Designing a Small Protein Binder for a Ferritin/Dps-Domain Protein

The target is a ferritin/Dps domain-containing protein from Agrilactobacillus. The site studied here poses a mixed chemical problem. Greasy and aromatic residues (Met29, Phe95, Phe124, Leu127) lie among histidines (His21, His22, His32), basic residues (Lys120, Arg123, Lys126, Lys134) and an acidic stretch, Asp170 to Asp172. A binder must cover the greasy surface while placing its charges sensibly around it.

Target sequence: MDKETIATLFEKEQTKSEQDHHTPTVGAMITHVLANLKFQSFKLEQYGWYASAHNELFQSIYAANQKSYFTVAEKMLDNGELVPTTVAEMQDYTFLEESGSHKYWPVDDMLKDTVLDFKKSQRFIKLAVQLAQKQANPVLEIAMVQLLSQNQHMIYKVEQVLGYAVPLEDED

The starting binder was a 63-residue miniprotein. Its loop near the start of the chain, its third helix and its fourth helix supplied most of the contacts.

Starting binder sequence: MKLWDLLRAVAKLYDNGEDEKALELFDKVIKESKSGFTIDNAYYFKQAFKEGEIDQIREVVSN

Backbone model:
């Protein structure tokens, strides 16, 4: 495959990606879900290394999150969808915020932040389930329902450690 | 403008019967935002708004 053919394929991908991300499709929504999962993994890795307590909890959530990320990406590919593959795309498509300064947080702040990330992401996972149903896409619907179930389990586990339910604020 | 701020403002405009201003606000955010997340979701919720599905918007901004 020559350079002109590769460039044409990439230009076609960029055009389709632009259209998909500006169109209410289940694939476009799942691209944002994937970006959130990737950024959650960065944050969970940081917390698993630097937290004053509960490192094994953060590490177990990280491992489950990585498995979910690969499963969802595989189902996108099985369904003929393209998935984002660069840091720039992940950063552009996530709403999650991260900072190297968060390693100095008290562990309770790390736990709260983790719950908030899951609760905010859950809203968009639910939208992806709804879109998959509306668009008659059972493969992507099942993938999003399974992710939703895992997400709810993670919220439960972390809130059991905190001892209270973290209220969701209306912010990005 | 962040997505949550947009959706809350749109819900208020809808409650006041100001549908045209709500659509203009969606378009302003789509044009001005530097966040792919915000732009793409503004397109999604603009379409939901036009289809009369205000409950989707309310659900995202409620606790």
């Amino acid at each position: 495959m020559d350079k002109e053919t590769i460039a044409t394929l990439f230009e076609k991908e960029q055009t389709k990606s632009e259209q998909d991300h500006h169109t209410p499709t289940v694939g476009a929504m799942i691209t944002h879900v994937l970006a959130n999962l990737k950024f959650q993994s960065f944050k969970l890795e940081q917390y698993g290394w630097y937290a004053s307590a509960h490192n094994e909890l953060f590490q177990s959530i990280y491992a489950a999150n990585q498995k979910s990320y690969f499963t969802v990406a595989e189902k996108m590919l099985d369904n003929g969808e393209l998935v984002p593959t660069t840091v720039a795309e992940m950063q552009d498509y996530t709403f999650l915020e991260e900072s190297g300064s968060h390693k100095y947080w008290p562990v309770d702040d790390m736990l709260k932040d983790t719950v908030l990330d899951f609760k905010k992401s859950q809203r968009f996972i639910k939208l992806a389930v709804q879109l998959a149903q509306k668009q008659a896409n059972p493969v992507l619907e099942i993938a999003m329902v399974q992710l939703l179930s895992q997400n709810q389990h993670m919220i439960y586990k972390v809130e059991q450690v905190l001892g209270y339910a973290v209220p969701l604020e209306d912010e990005d | 403008m962040k997505l949550w701020d947009l959706l809350r403002a749109v819900a208020k405009l809808y409650d006041n019967g100001e549908d045209e201003k709500a659509l203009e606000l969606f378009d302003k955010v789509i044009k001005e935002s530097k966040s792919g997340f915000t732009i793409d979701n503004a397109y999604y919720f603009k379409q939901a708004f036009k289809e009369g599905e205000i409950d989707q918007i309310r659900e995202v901004v409620s606790n």

Structures and outcomes alike were computed, not measured: a structure prediction model's view of the interface, rather than an assay, decided each result. Each trial was compared with the best design so far.

Trial 1. The substitutions were Trp4 to Lys and Asn63 to Asp. In the binder's first loop, Trp4 packed against the target's Phe124 and Asp170; near the chain's end, the Asn63 side chain hydrogen-bonded to the backbone of the target's Leu168. The pair was predicted to leave the binder's hold on the target much looser than in the best design so far, which was kept. The model no longer placed the binder with confidence, so no new contacts can be read. Lysine probably could not replace tryptophan's broad aromatic surface, though the share of each substitution is unknown.

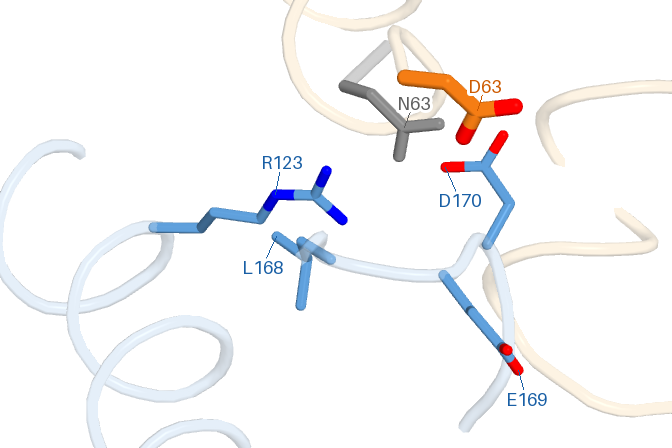
Close-up of Asn63 to Asp, laid onto the earlier design's pose, with the old side chain in gray, the new one in orange and the target's Arg123, Leu168, Glu169 and Asp170 in blue. The close-ups each come from a single predicted structure, whose polar contacts are dashed; the text counts only contacts that most of the models share.

Trial 2. The binder was changed by Leu3 to Arg, Phe37 to Val, Tyr43 to Gln and Glu53 to His. Leu3 packed on the target's Phe124. Phe37, in helix 3, lay against His32, Thr94, Phe95 and Phe124 and shared a backbone hydrogen bond with Asp92. Tyr43 packed on His22, while Glu53 had no lasting contact. What followed for predicted binding was impairment, and the set was dropped. The pose became unreliable. One likely cost is that valine is too small to cover what phenylalanine covered.

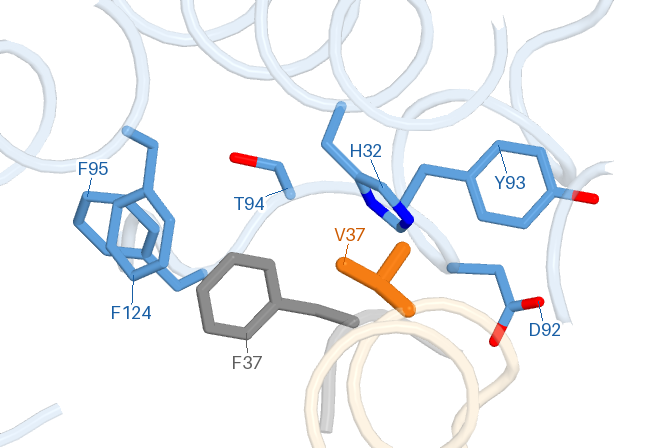
Close-up of Phe37 to Val, laid onto the earlier design's pose, with the target's His32, Asp92, Phe95 and Phe124 among the residues drawn.

Trial 3. The substitutions were Lys34 to Ile, Asp40 to Tyr, Asn41 to Leu and Asn63 to His. Lys34 only grazed the target's Asp92. Asp40, in helix 3, hydrogen-bonded to His21 and His32 and packed on both. Asn41 skimmed Met29 and Phe124, and Asn63 still held the Leu168 backbone. Summary line: these four substitutions and predicted binding to the target. Direction: downward. The best design so far stood. No trustworthy pose emerged; tyrosine's lack of a negative charge beside the two histidines may have contributed.

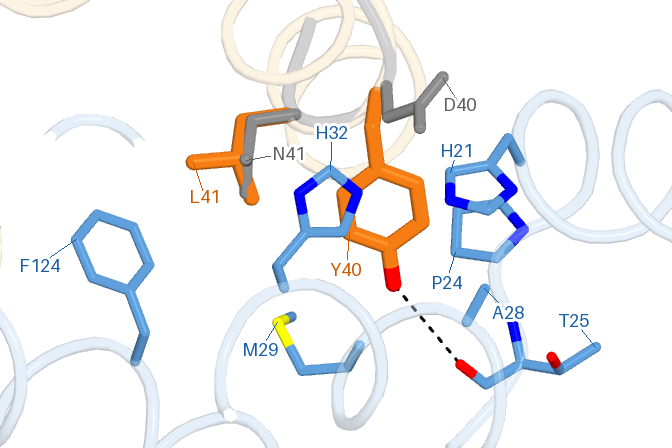
Close-up of Asp40 to Tyr and Asn41 to Leu, with the target's His21, Met29, His32 and Phe124 among the residues drawn.

Trial 4. The substitutions were Asp5 to Glu, Arg8 to Asn, Asn41 to Met and Val60 to Ile. Asp5 had no steady contact; Arg8, in helix 1, packed on the target's Asp170 and formed a salt bridge with it. Asn41 skimmed Met29 and Phe124, and Val60, in helix 4, made a hydrogen bond to Arg123 through its backbone. Under this set, predicted binding to the target was better, and all four were carried forward. Met41 now packed on Met29, His32 and Phe124. Ile60 kept the backbone bond and packed on Arg123 and Phe124, while Asn8 lost the salt bridge. The added greasy contact plausibly outweighed that loss, but the gain cannot be divided among the substitutions.

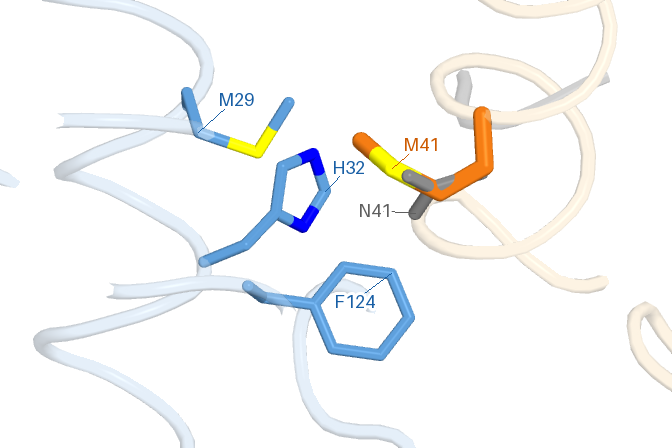
Close-up of Asn41 to Met, with the target's Met29, His32 and Phe124.

Trial 5. The substitutions were Leu3 to Met, Met41 to Phe, Glu59 to Lys and Asn63 to Arg. Leu3 packed on the target's Phe124, and Met41 on Met29, His32 and Phe124. Glu59 grazed Arg123 and Gln130; Asn63 now only grazed Arg123 and Leu168. With the best design so far as the baseline, the set lowered predicted affinity for the target and was dropped. Met3 and Phe41 kept their predecessors' contacts, Lys59 lost its own, and Arg63 merely skimmed Arg123, Leu168 and Asp170. Phe37 also stopped packing on His32 and Tyr93. Adding positive charge near Arg123 may have hurt.

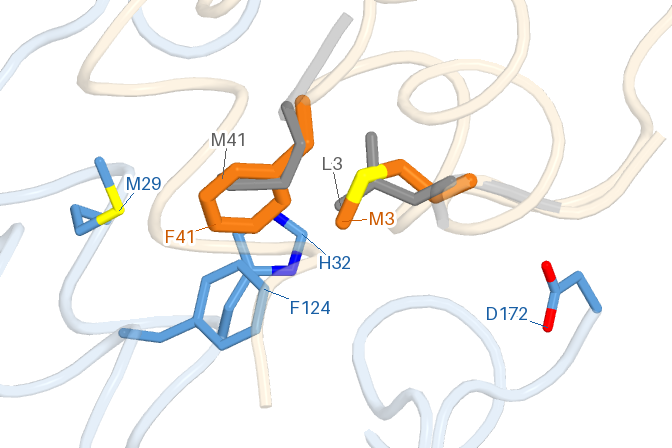
Close-up of Met41 to Phe and Leu3 to Met, with the target's Met29, His32, Phe124 and Asp172.

Trial 6. The single substitution was Asp40 to Asn, at the helix 3 residue that hydrogen-bonded to the target's His21 and His32. It was predicted to leave the binder's hold on the target looser than in the best design so far, which remained in place. Asn40 only skimmed His21, His32, Asp92 and Tyr93. Lys2 lost a salt bridge with Glu97, and Gly36 lost its backbone hydrogen bonding with Asp92, despite new packing by Gln47 on Pro24 and Gln56 on Leu127. Asparagine is similar in size but uncharged, which suggests that the negative charge mattered beside the histidines.

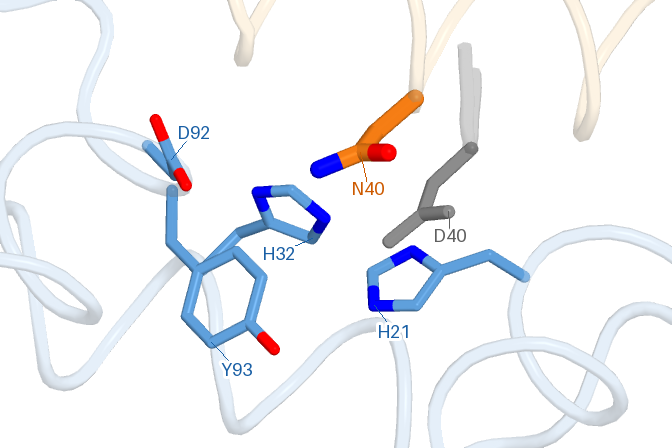
Close-up of Asp40 to Asn, with the target's His21, His32, Asp92 and Tyr93.

Trial 7. The binder was changed by Asn8 to Gln, Asp40 to Glu, Glu51 to Lys and Ser62 to Asp. Asn8 had no steady contact, and Asp40 held the target's His21 and His32. Glu51, in helix 3, formed a salt bridge with Lys134, and Ser62 bonded to Arg123 through its backbone. What followed for predicted binding was severe impairment, and the set was not kept. The binder could not be placed reliably. Lys51 would have set like charge against Lys134, a probable part of the cost.

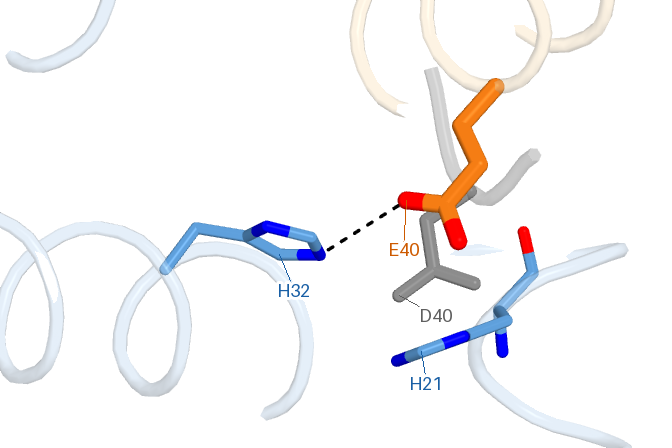
Close-up of Asp40 to Glu, with the target's His21 and His32.

Trial 8. The single substitution was Ser62 to Arg, in helix 4, where the serine's backbone hydrogen-bonded to the target's Arg123. Summary line: Ser62 to Arg and predicted binding to the target. Direction: none. The best design so far was left unchanged. Arg62 only grazed Arg123, and the backbone bond was gone, so that bond apparently carried little weight in the prediction.

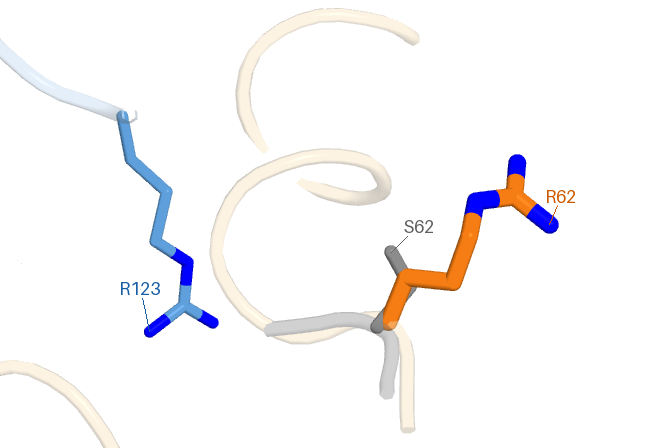
Close-up of Ser62 to Arg, with the target's Arg123.

Trial 9. The substitutions were Ile39 to Val and Asn63 to His. Ile39, in helix 3, had no steady contact, and Asn63 grazed the target's Arg123 and Leu168. Under this pair, predicted binding to the target was better, and both were carried forward. Val39 now skimmed His22, while His63 packed on Leu168. Histidine's larger side chain probably offered more surface than asparagine's, though the two substitutions were not separated.

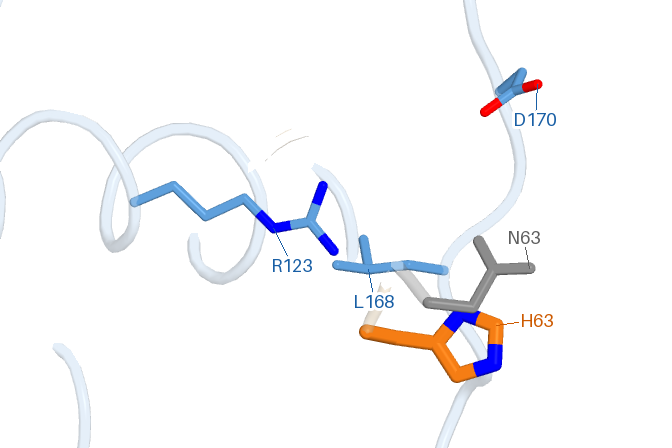
Close-up of Asn63 to His, with the target's Arg123, Leu168 and Asp170.

Trial 10. The single substitution was Phe45 to Leu, in helix 3, where the phenylalanine packed on the target's Leu127. With the best design so far as the baseline, it raised predicted affinity for the target and was carried forward. Leu45 itself had no steady contact. Instead, Leu3 moved from Phe124 to Phe95 and Lys120, and Trp4 gained Leu127, while Met41 left Met29 and Ile60 lost its backbone bond to Arg123. The smaller side chain may have let the first loop settle differently, but the contacts do not fully explain the gain.

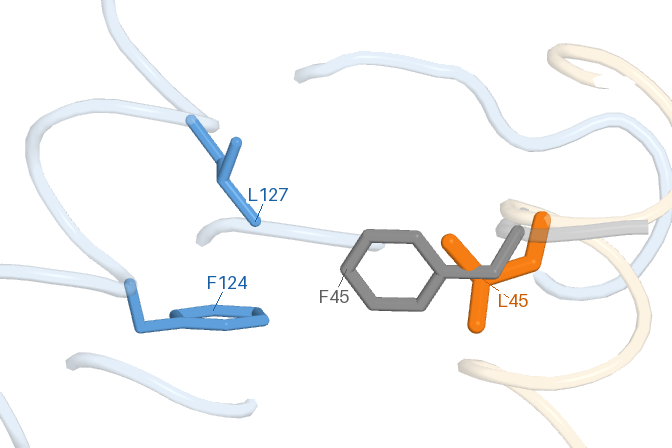
Close-up of Phe45 to Leu, with the target's Phe124 and Leu127.

Trial 11. The substitutions were Lys2 to Met, Leu3 to Glu, Glu5 to Met and Asp40 to Lys. Lys2 packed on the target's Asp172, Leu3 on Phe95 and Lys120; Glu5 grazed Glu171, and Asp40 held His21 and His32. The set was predicted to leave the binder's hold far looser than in the best design so far, and it was dropped. No dependable pose remained. Reversing the charge beside the histidines was probably costly, but three other changes came with it.

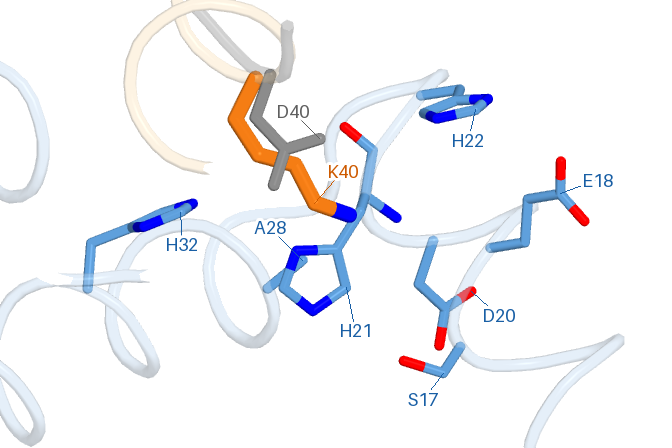
Close-up of Asp40 to Lys, laid onto the earlier design's pose, with the target's His21, His22 and His32 among the residues drawn.

Trial 12. The binder was changed by Lys2 to His and Tyr43 to Gln. Lys2 packed on the target's Asp172 and Tyr43 on His22. What followed for predicted binding was severe impairment, and the pair was rejected. His2 only skimmed Asp172, whereas Gln43 packed on both His21 and His22. Met41 regained Met29 and His32, and Ile60 its backbone bond to Arg123, but Leu3 left Phe95 and Lys120, and Trp4 left Leu127. Glutamine's missing aromatic ring may have mattered; the contacts alone do not account for so large a drop.

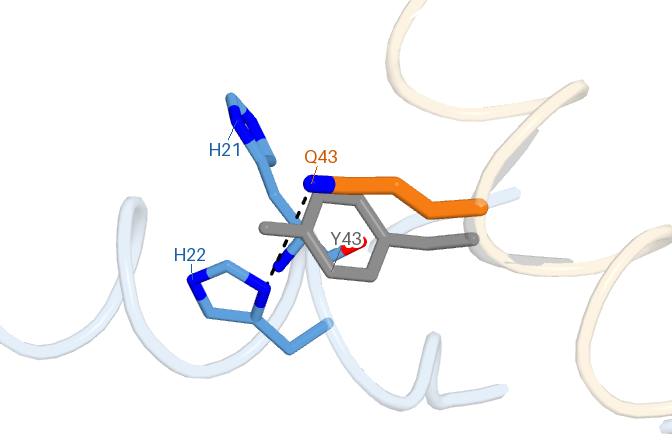
Close-up of Tyr43 to Gln, with the target's His21 and His22.

Trial 13. The substitutions were Trp4 to Phe and Glu53 to Arg. Trp4 packed on the target's Arg123, Phe124 and Leu127; Glu53, in helix 4, packed on Lys134 and formed a salt bridge with it. Summary line: this pair and predicted binding to the target. Direction: steeply downward. The best design so far was retained. Phe4 touched Arg123, Phe124 and Glu171 but not Leu127, and Arg53 sat near Lys134. Leu3 exchanged Phe95 and Lys120 for Phe124, Met41 gained Met29 and His32, and Ile57 lost Leu127. Repulsion between Arg53 and Lys134 is a likely contributor.

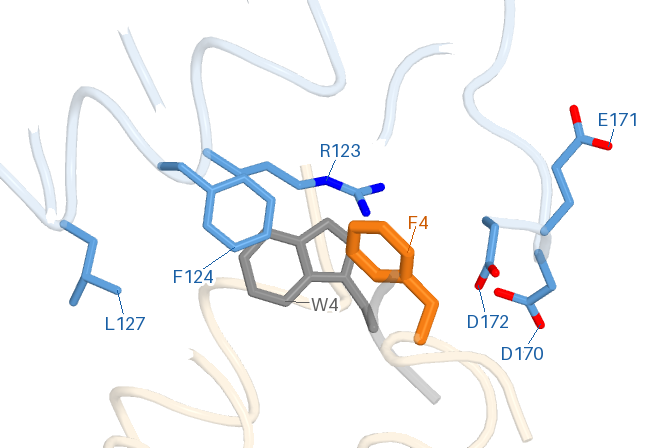
Close-up of Trp4 to Phe, with the target's Arg123, Phe124, Leu127 and Glu171 among the residues drawn.

Trial 14. The substitutions were Leu3 to Tyr, Asn8 to Leu, Val39 to Glu and Ile60 to Asp. Leu3 packed on the target's Phe95 and Lys120, Asn8 grazed Asp170 and Glu171, Val39 grazed His22, and Ile60 packed on Lys126, Leu127 and Gln130. Under this set, predicted binding to the target was far worse, and it was dropped. Tyr3 only skimmed Arg123 and Leu127, and Leu8 packed on Asp172. Glu39 hydrogen-bonded to His22 and Asp60 to Gln130. Trp4 lost Leu127, and Val61 lost its backbone bond to Arg123. The new polar bonds evidently did not compensate, perhaps because Asp60 gave up greasy surface.

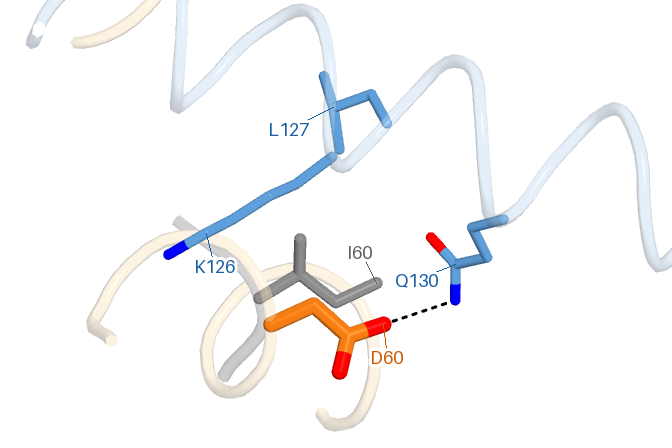
Close-up of Ile60 to Asp, with the target's Lys126, Leu127 and Gln130.

Trial 15. The substitutions were Leu3 to Pro, Phe37 to Arg, Gln56 to Glu and His63 to Phe. Leu3 packed on the target's Phe95 and Lys120. Phe37 packed on His32, Tyr93, Phe95 and Phe124 and shared a backbone bond with Asp92. Gln56 grazed Gln130, and His63 grazed Lys126. With the best design so far as the baseline, the set lowered predicted affinity for the target and was not adopted. Pro3 kept only Phe95. Arg37 packed on Tyr93 and Phe95, and its side chain bonded to the Thr94 backbone. Glu56 was no closer, while Phe63 packed on Lys119, Gln122 and Leu168. Met41 gained Met29 and Phe95, but Gly36 lost its bonding with Asp92. Arginine probably could not replace phenylalanine's aromatic packing.

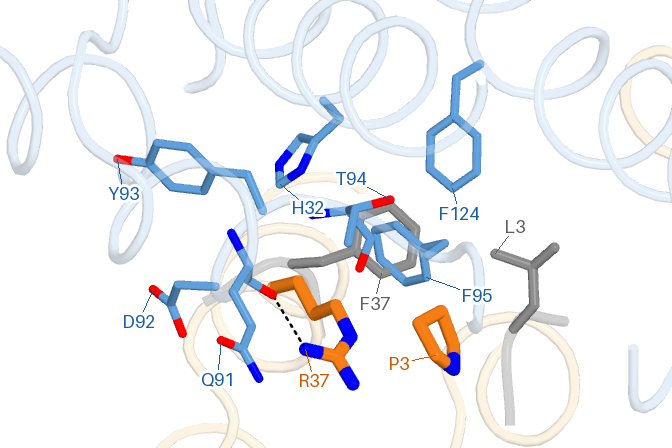
Close-up of Phe37 to Arg and Leu3 to Pro, with the target's His32, Asp92, Thr94, Phe95 and Phe124 among the residues drawn.

Trial 16. The single substitution was Asp40 to Tyr, again at the residue that bonded to and packed on the target's His21 and His32. It was predicted to leave the binder's hold on the target much looser than in the best design so far, which was kept. The model lost confidence in the pose. Tyrosine is bulkier and lacks aspartate's negative charge, a likely mismatch beside the histidines.

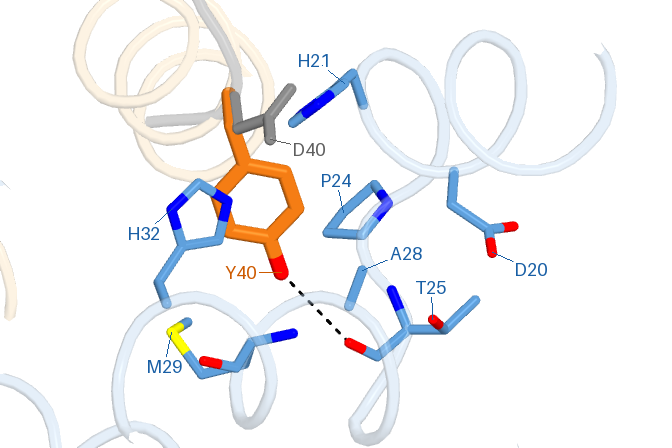
Close-up of Asp40 to Tyr, with the target's His21, Met29 and His32 among the residues drawn.

Trial 17. The binder was changed by Gln47 to Ser and Ile57 to Trp. Gln47, in helix 3, grazed the target's Thr23, and Ile57, in helix 4, packed on Leu127. What followed for predicted binding was severe impairment, and the pair was rejected. Both new residues kept their predecessors' contacts. Elsewhere, Leu3 exchanged Phe95 and Lys120 for Phe124, Met41 gained Met29, and Trp4 lost Leu127. The much larger tryptophan may have disturbed its surroundings, though the contacts do not settle the matter.

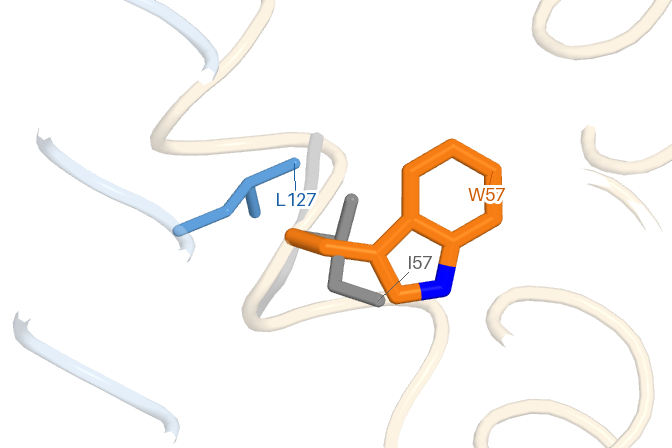
Close-up of Ile57 to Trp, with the target's Leu127.

The best design overall was the one reached in Trial 10. It carried Asp5 to Glu, Arg8 to Asn, Ile39 to Val, Asn41 to Met, Phe45 to Leu, Val60 to Ile and Asn63 to His, and was predicted to bind far better than the starting design.

Final binder sequence: MKLWELLNAVAKLYDNGEDEKALELFDKVIKESKSGFTVDMAYYLKQAFKEGEIDQIREIVSH

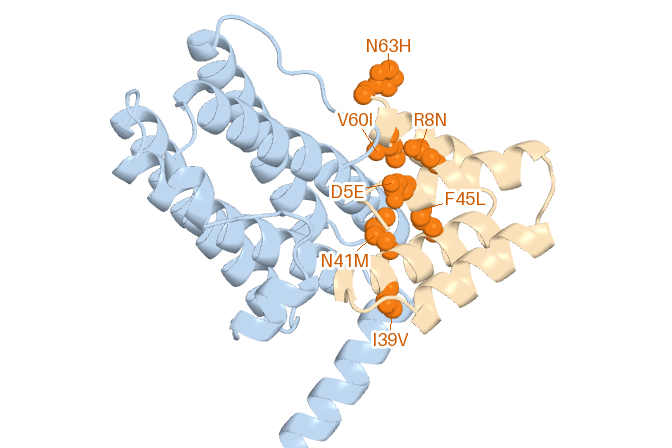
The whole final complex, with the target in pale blue, the binder in pale orange and the side chains that differ from the start as orange spheres.

What this target wants from a binder

The clearest lesson concerns binder position 40. The predictions favored aspartate beside the target's His21 and His32: asparagine and tyrosine each lost when tried alone, and glutamate and lysine lost within larger sets. Here a small, negatively charged side chain is the one to keep.

Around it, the predictions favored aromatic and greasy cover. Phe37 served the area around Phe95 and Phe124, Trp4 reached Phe124 and Leu127, and Tyr43 lay on His22. Every replacement tried at these positions lost, but always in company, so their individual weight is uncertain. The same caution applies to Leu3 and Ile57. Methionine at 41 and isoleucine at 60 arrived in a favored set, whereas Phe41 and Asp60 fell in losing ones. Bigger was not always better: leucine beat phenylalanine at position 45 in a clean, single comparison.

Near the target's Lys134, acidic residues at 51 and 53 make sense, and lysine or arginine there is best avoided, although neither was tested alone. Position 62 appears tolerant, since arginine changed nothing noticeable. Histidine at 63 appeared in both a losing and a favored set, so its value remains open. Overall, the predictions favored keeping Asp40, covering the greasy patch with well-sized side chains, and matching charges to their neighbors. Whether any of these designs really binds remains unknown.